The target was a DUF4123 domain-containing protein from Salinivibrio.

Target sequence: MSEYRYAVVDRAVVPHILSLADDHEAASWCVFQPPVDDAFAQVAPYLVELPPALEDYLQTRREPWGFIFTTEQPAKVVLNHLRALLSVYKEGNPAPIFCRYYDPRIIWALLDACKVAQQYYVFGPMTAIQTVYPQAREMALTPIKVHRPLTELVLSDKQYQAVLDQCMVNLKQDVQEILQALPTPASDGDPDRGVFADTLVTQLTQWGVTVVTDIKTIASLCVSHNVSDWEALPAAWHAELSHSQLPGSYRVKTLVAKLGGQHEL

Starting binder sequence: KKLSRKDIRRIMSALKQAFPNVVPHGEPIFEIVYETLKKFKDKSPEQQLDYVEEKLSPYFPFSNNYKFFQIVFKSLKRIIFRYRKLF

Here is the predicted structure of the unmutated complex.
């Protein structure tokens, strides 16, 4: 099948993607609708033509940088579709939610939750989608004439929850990776950083600390203060974080200030 | 004391300029910012941002990349600093 190959690349993950595309004479377009503030452009997904050398580079990266796709349609058609996919709806809510579908862990969670008609909407002009991270996965849809094609993606409560559940799995894995910096015990056992990460994320969300950056900040504090499991959590941290009267972000900032630490990006 | 329609338009325009079309803006973001600035006008701009962050996070449910969130909230912080005195 002779088709055009493109990538959707998260510039927040591959900051030099524009200079790389330029070096390979590959056209690129910001997926965010112009005009785009420079700060947002630096963290935007980009549609990039995919010559073989650029594809080889992206295939070697071990990061959630985006996905590769094929299409028989012009770049303008695909770009319009990619822009539309950034807005998704939850059933019963008229306000759109921002969908980072270009995260390779999100696109599959979304497609797995979708019904067939919704999968055709997500693909739109794309004929095959391929990801590299965390492991190779591919899906193709045979182009068909859809009698009443969807004009937006509306997730049922069950579909929305399924994608959220995968995002929670991803968050727990990210927290586990942060916690790997804790010292290994003198015994030869593998510390179960997965159990600690799971407990930490679960308990923080129950306390109303729900913002991803706040949860990762607490994980980083555990590393810097040698808090190696949930039972080792200092009583002062427990008291500050469990106070349900205040926003979770306020509680995390207060704890950071009490510890005299600097908040890293 | 209520904001004038002109002031409401200015805040709405600033929110639209600070966010790409893909971030939920307009009435939901404006309502969150407006209610925060009105209800918590005795709080610091940093504390007001914390309330906005918590209320806004359901509109970004599928994100593990906190660089994007930092850009969103940096833009909101500038809007809060500029317009809080109207309240």
């Amino acid at each position: 099948m002779s088709e055009y190959r493109y990538a959707v690349v998260d510039r927040a993950v591959v900051p030099h993607i524009l200079s790389l595309a330029d070096d390979h004479e590959a056209a690129s377009w910001c997926v965010f609708q112009p005009p785009v503030d420079d700060a947002f452009a630096q963290v935007a997904p980009y549609l990039v033509e995919l010559p073989p050398a650029l594809e080889d580079y992206l295939q070697t990266r071990r990061e959630p940088w985006g996905f590769i796709f094929t299409t028989e349609q012009p770049a303008k058609v695909v770009l319009n579709h990619l822009r539309a996919l950034l807005s998704v709806y939850k059933e019963g809510n008229p306000a759109p939610i921002f969908c980072r579908y270009y995260d390779p862990r999100i696109i599959w969670a979304l497609l797995d939750a979708c019904k067939v008609a919704q999968q055709y909407y997500v693909f739109g002009p794309m004929t095959a989608i391929q990801t590299v991270y965390p492991q190779a996965r591919e899906m193709a849809l045979t182009p068909i004439k859809v009698h009443r094609p969807l004009t937006e993606l509306v997730l049922s409560d069950k579909q929305y929850q399924a994608v959220l559940d995968q995002c929670m799995v991803n968050l727990k894995q990210d927290v586990q990776e942060i916690l790997q910096a804790l010292p290994t015990p003198a015994s030869d056992g593998d510390p179960d950083r997965g159990v600690f990460a799971d407990t930490l994320v679960t308990q923080l969300t129950q306390w109303g600390v729900t913002v991803v950056t706040d949860i990762k900040t607490i994980a980083s504090l555990c590393v810097s203060h040698n808090v190696s499991d949930w039972e080792a959590l200092p009583a002062a941290w427990h008291a500050e974080l469990s106070h349900s009267q205040l926003p979770g972000s306020y509680r995390v900032k207060t704890l950071v200030a009490k510890l005299g630490g600097q908040h890293e990006l | 004391k209520k904001l004038s329609r002109k002031d409401i338009r200015r805040i709405m325009s600033a929110l639209k300029q600070a966010f790409p079309n893909v971030v939920p803006h307009g009435e939901p973001i404006f309502e969150i910012v407006y209610e925060t600035l009105k209800k918590f006008k005795d709080k610091s701009p940093e504390q007001q941002l914390d309330y906005v962050e918590e209320k806004l996070s359901p509109y970004f449910p599928f994100s593990n990349n906190y660089k994007f969130f930092q850009i969103v909230f940096k833009s909101l912080k500038r809007i809060i600093f500029r317009y809080r005195k109207l309240f």

All structures and binding outcomes described here were computational predictions, and none was measured.

The first mutant changed aspartate 50 to alanine in the binder's third helix. The aspartate had rested against target Ser249 and Tyr250 and formed a salt bridge with target Lys253. The modelled interface improved, and this mutant became the reference. Ala50 gave up the salt bridge but sat against target Pro247, Ser249 and Tyr250, while binder Glu53 gained a hydrogen bond to Ser249. A methyl group probably fitted this patch better than a carboxylate, which is costly to strip of water.

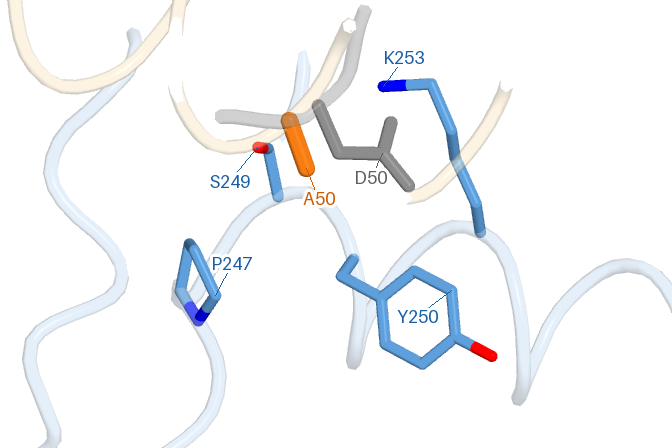
Aspartate 50 to alanine, with the old side chain gray, the new one orange, and target Pro247, Ser249, Tyr250 and Lys253 blue. The close-ups each come from a single predicted structure, whose polar contacts are dashed; the text goes by what most predictions agree on, which may be fewer bonds.

The second mutant changed proline 61 to leucine and lysine 67 to phenylalanine. The proline, in the loop between the third and fourth helices, had touched target Ile97 and Tyr160; the lysine, in the fourth helix, had hydrogen-bonded to the backbone of target Ala12. Predicted binding was about the same, so the reference stayed. Leu61 met target Leu164 instead, and Phe67 only grazed target Val43. The new nonpolar side chains seemed to trade contacts without improving the fit.

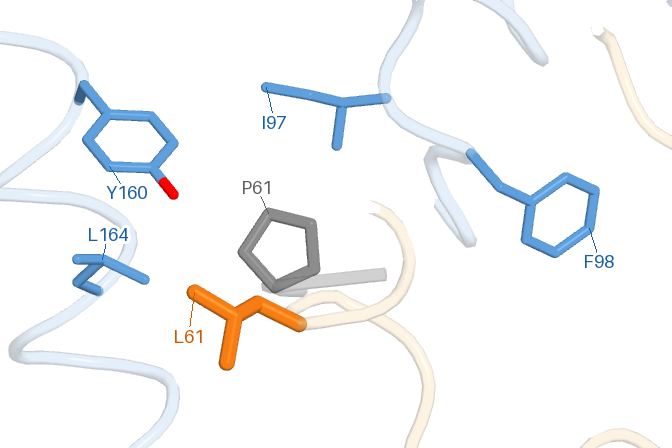
Proline 61 to leucine, beside target Ile97, Phe98, Tyr160 and Leu164.

The third mutant changed asparagine 64 to aspartate in the same loop. The asparagine had touched target Leu171 and hydrogen-bonded to the backbone of target Cys167, while its own backbone bonded to target Lys216. The mutant was level with the reference by the score and was not kept. Asp64 formed salt bridges with target Arg100 and Arg105, but also lay near target Asp103 and Asp174. Attraction and repulsion probably cancelled in this region of mixed charge.

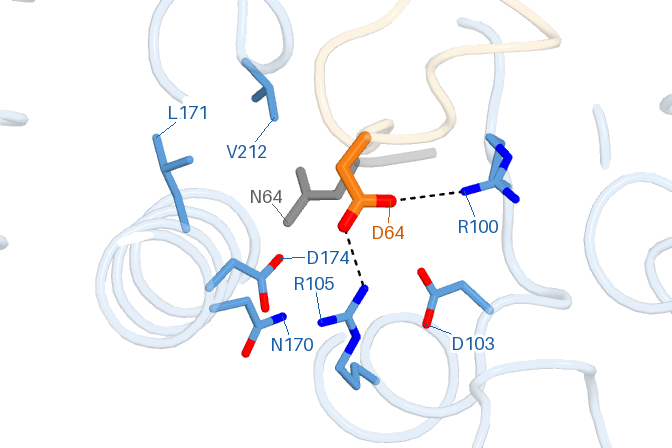
Asparagine 64 to aspartate, among target Arg100, Asp103, Arg105, Leu171 and Asp174.

The fourth mutant changed tyrosine 66 to alanine at the start of the fourth helix. The tyrosine had lain against target Thr213 and Lys216 and hydrogen-bonded to target Thr217. The modelled interface neither improved nor deteriorated appreciably, and the reference was retained. Ala66 kept only a faint contact with Thr213. Although the ring had looked well engaged, it apparently contributed little overall.

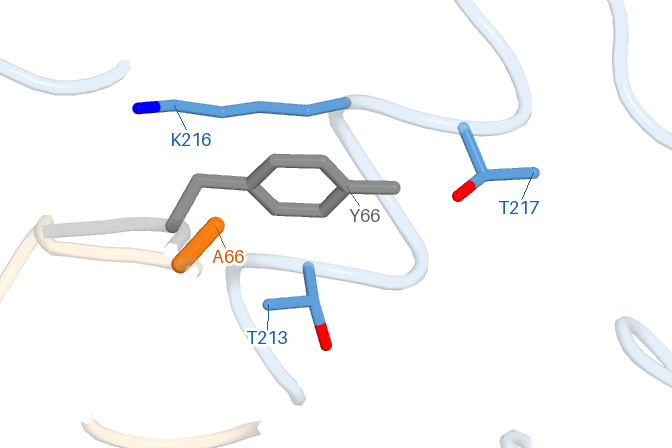
Tyrosine 66 to alanine, with target Thr213, Lys216 and Thr217.

The fifth mutant changed asparagine 21 to aspartate, phenylalanine 60 to arginine and phenylalanine 69 to alanine. Asn21, in the loop after the first helix, had touched target Phe32 and Gln33 and bonded to the latter's backbone. Binder Phe60 had leaned on target Phe98, and binder Phe69 on target Thr213. By the model, the mutant was far less likely to bind, and it was discarded. It could not be placed reliably on the target, so there were no new contacts to read. Adding charges beside aromatic target residues and removing nonpolar bulk were both plausible causes, but could not be separated.

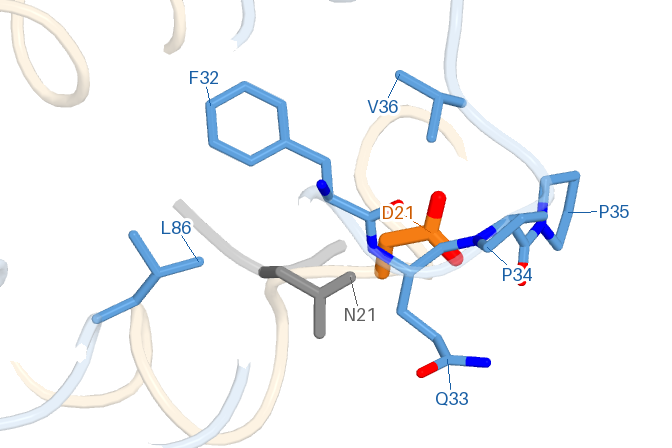
Asparagine 21 to aspartate, with the mutant laid onto the reference's pose near target Phe32, Gln33, Pro34 and Pro35.

The sixth mutant changed glutamate 46 to alanine, alanine 50 to valine and proline 61 to leucine. In the third helix, Glu46 had brushed target Tyr250, and Ala50 had fitted against target Pro247, Ser249 and Tyr250; binder Pro61 had touched target Ile97 and Tyr160. The combination was predicted to destabilize the complex greatly and was dropped. Ala46 made no lasting contact, Val50 additionally reached target Lys253, and Leu61 added target Cys99 and a backbone hydrogen bond to target Phe98. However, binder Glu53 lost its bond to target Ser249, and binder Phe62 lost target Ile97 and Leu155. Since Leu61 had been tolerated in the second mutant, crowding by the branched valine was a reasonable suspect, though no change was isolated.

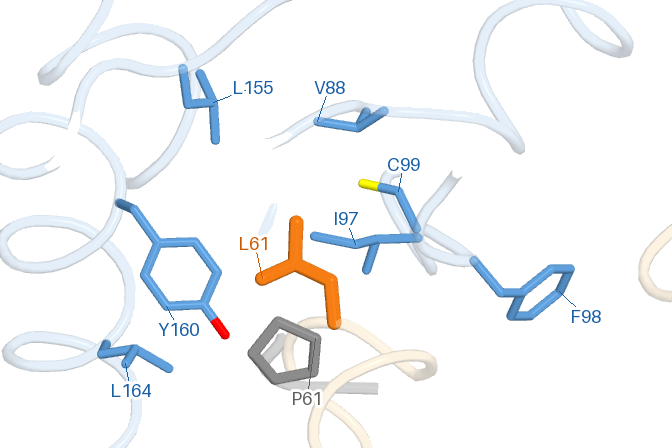
Proline 61 to leucine, among target Ile97, Phe98, Cys99, Leu155 and Tyr160.

The seventh mutant changed proline 28 to lysine in the second helix and serine 57 to glutamine in the third. The proline had no consistent target contact, and the serine had scarcely reached target Val211. This mutant was superior by the score and became the reference. Gln57 settled against Val211, binder Tyr51 gained a hydrogen bond to the backbone of target Gln245, and Lys28 made no regular contact. The longer glutamine may have closed a gap, while replacing proline may have eased the binder's own helix; either could have produced the gain.

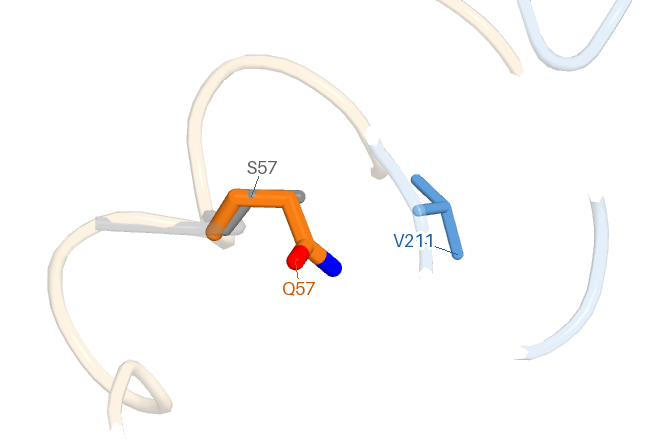
Serine 57 to glutamine, next to target Val211.

The eighth mutant changed asparagine 64 to aspartate on the new reference, where the asparagine made only glancing contacts, including with target Arg100, Arg105 and Asp174. It was about as likely to bind as the reference, by the model, and was set aside. Asp64 again paired with the arginines while approaching target Asp103 and Asp174, which supported the idea that the charges offset each other.

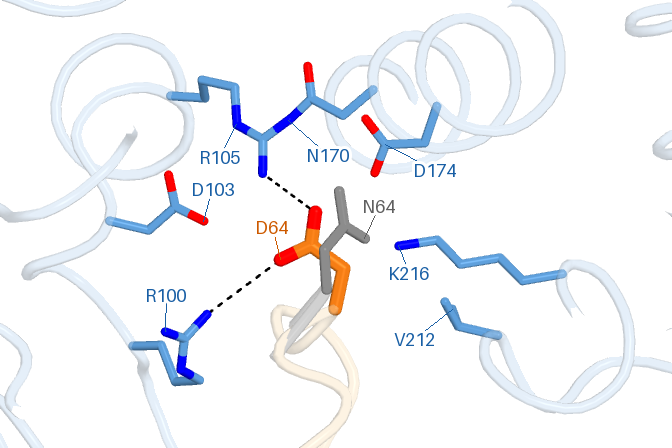
Asparagine 64 to aspartate, with target Arg100, Asp103, Arg105, Asp174 and Lys216.

The ninth mutant changed glutamine 57 to valine, lysine 67 to arginine and glutamine 70 to asparagine. Gln57 had rested on target Val211, Lys67 had bonded to the backbone of target Ala12, and Gln70, in the fourth helix, had no regular partner. The predicted stability of the complex hardly moved, and the reference stood. Arg67 preserved the backbone bond and touched target Val43, while Val57 and Asn70 only skimmed target Val211 and Leu265, respectively. Close contact from position 57 thus seemed dispensable, unless the other changes had compensated.

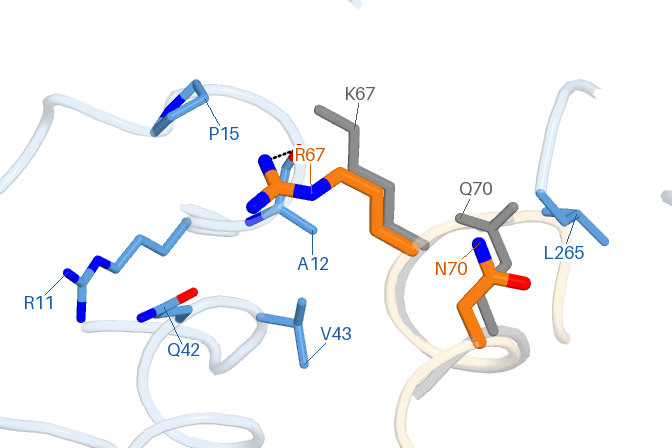
Lysine 67 to arginine and glutamine 70 to asparagine, near target Ala12, Val43 and Leu265.

The tenth mutant changed phenylalanine 68 to asparagine and glutamine 70 to phenylalanine, both in the fourth helix. Phe68 had nestled among target Phe32, Phe40, Val43 and Phe98, whereas Gln70 had been unengaged. The modelled interface deteriorated sharply, and the changes were rejected. Asn68 touched Val43 and bonded to its backbone but lost the aromatic partners, and Phe70 found no lasting contact. Binder Asn65 also lost its hydrogen bond to target Asp10. The likeliest cause was a small polar residue replacing a ring in a hydrophobic pocket, although Phe70 may have contributed.

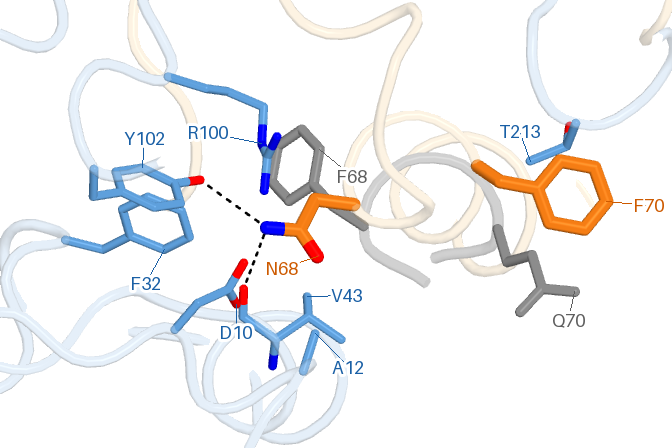
Phenylalanine 68 to asparagine and glutamine 70 to phenylalanine, with target Asp10, Phe32 and Val43.

The eleventh mutant changed glutamate 46 to alanine, tyrosine 51 to lysine and glutamate 53 to tyrosine, all in the third helix. Glu46 had touched target Tyr250, and Tyr51 had covered target Pro247 and bonded to the backbone of target Gln245. Binder Glu53 had hydrogen-bonded to target Ser249 and formed a salt bridge with target Lys253. The mutant was far inferior by the score and was not carried forward. Ala46 still met Tyr250, but Lys51 and Tyr53 made only marginal contacts, without the former polar bonds. Together the changes probably loosened the helix's hold around the target's Pro247 loop.

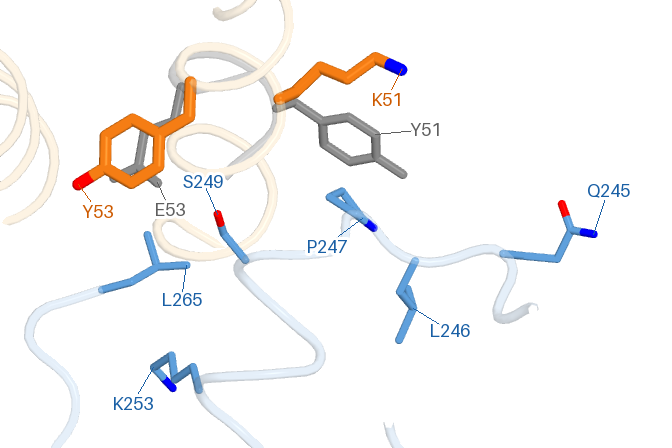
Glutamate 53 to tyrosine and tyrosine 51 to lysine, beside target Gln245, Pro247, Ser249 and Lys253.

The twelfth mutant changed glutamate 53 to lysine, tyrosine 59 to histidine and serine 63 to asparagine. Glu53 had bonded to target Ser249 and Lys253. Tyr59, ending the third helix, had touched target Ala95 and shared a backbone hydrogen bond with target Phe98; Ser63, in the following loop, had grazed target Arg100 and Val212. The changes were predicted to stabilize the complex, and the mutant became the reference. Lys53 kept the bond to Ser249, lay along target Val211 and formed a salt bridge with target Asp214. Asn63 hydrogen-bonded to Arg100, while His59 touched the target only lightly. Glu53 had sat near Asp214 in the starting design, so reversing its charge plausibly helped, but the credit could also have belonged to the accompanying changes.

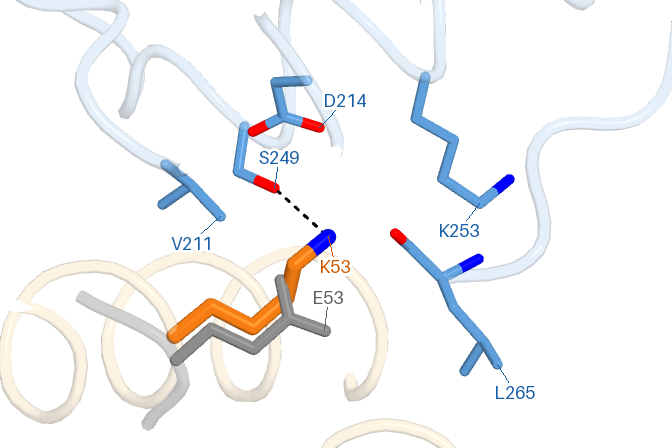
Glutamate 53 to lysine, among target Val211, Asp214, Ser249 and Lys253.

The thirteenth mutant changed alanine 18 to glycine, proline 24 to glutamate and lysine 67 to proline. Ala18, in the first helix, had brushed target Asp37 and Phe40; Pro24, in the next loop, had rested on target Pro96, and binder Lys67 on target Val43. By the model, binding became much less likely, so the reference stayed. Gly18 and Glu24 made only faint contacts, Pro67 touched target Ala12, and binder Lys53 lost its bonds to target Asp214 and Ser249. Glycine and proline both tend to weaken helices, so the distant losses may have reflected a shift of the whole binder.

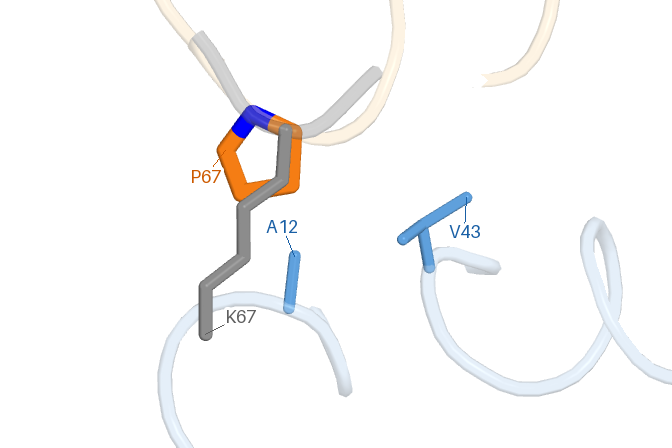
Lysine 67 to proline, with target Ala12 and Val43.

The fourteenth mutant changed phenylalanine 60 to leucine, at a loop position that had lain against target Phe98. It was comparable to the reference by the score and was not adopted. Leu60 kept the same partner, suggesting that a nonpolar side chain sufficed here without being aromatic.

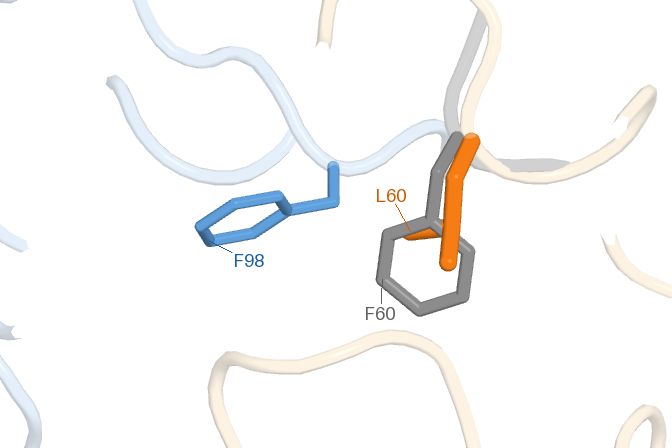
Phenylalanine 60 to leucine, beside target Phe98.

The fifteenth mutant changed histidine 25 to methionine, phenylalanine 62 to tyrosine and phenylalanine 68 to tryptophan. In the binder's loops, His25 had touched target Pro96 and bonded to its backbone, and Phe62 had sat among target Ile97, Leu155, Tyr160, Val163 and Leu164. Binder Phe68 had touched target Phe98. The modelled interface was about as good as before, and the reference was retained. Tyr62 kept its pocket, adding target Cys167 and a hydrogen bond to the backbone of Tyr160. Trp68 reached target Phe40 and Val43 as well as Phe98, but Met25 lost the histidine's bond. Both pockets appeared to accept larger rings, with any gain perhaps offset at position 25.

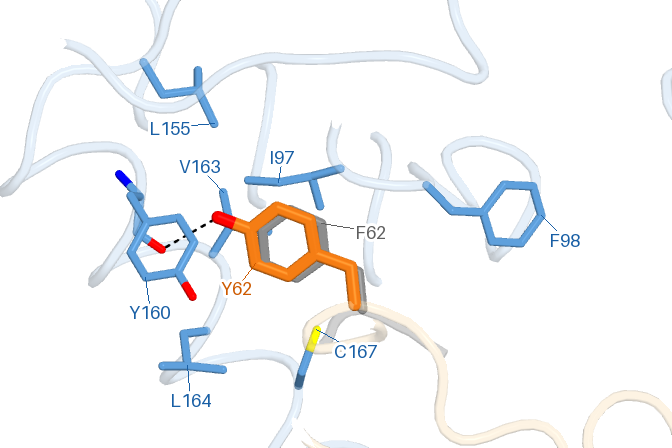
Phenylalanine 62 to tyrosine, among target Ile97, Leu155, Tyr160, Val163, Leu164 and Cys167.

The best design was the twelfth mutant, which by the model was far more likely to bind than the start. It carried proline 28 to lysine, aspartate 50 to alanine, glutamate 53 to lysine, serine 57 to glutamine, tyrosine 59 to histidine and serine 63 to asparagine.

Final binder sequence: KKLSRKDIRRIMSALKQAFPNVVPHGEKIFEIVYETLKKFKDKSPEQQLAYVKEKLQPHFPFNNNYKFFQIVFKSLKRIIFRYRKLF

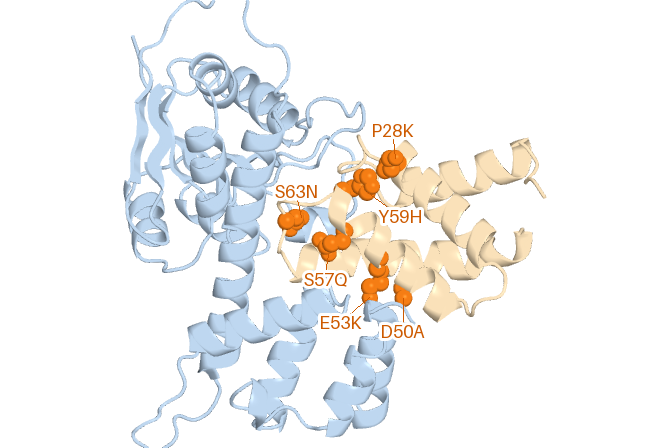
The whole final complex, with the target pale blue, the binder pale orange and the side chains that differ from the start as orange spheres.

The predictions favored a binder that covered the target's hydrophobic patches: an aromatic ring at position 62 in the pocket around target Tyr160, another at 68 near target Phe98, and phenylalanine or leucine at 60. Along the third helix, they favored a small alanine at 50 against target Pro247, Ser249 and Tyr250, the only gain traced to a single change. Combined changes supported keeping Tyr51 on target Pro247 and placing lysine at 53 toward target Asp214, glutamine or valine at 57 near target Val211, and asparagine at 63 toward target Arg100.

The tyrosine at binder position 66 was dispensable in the model, and a negative charge at 64 brought no benefit. The changes to avoid, each inferred from a mutant carrying several, were polar or charged replacements for the rings at 51, 60 and 68, valine at 50, tyrosine at 53, and glycine or proline introduced into the helices. Alanine at 46 also appeared only in mutants predicted to be much worse.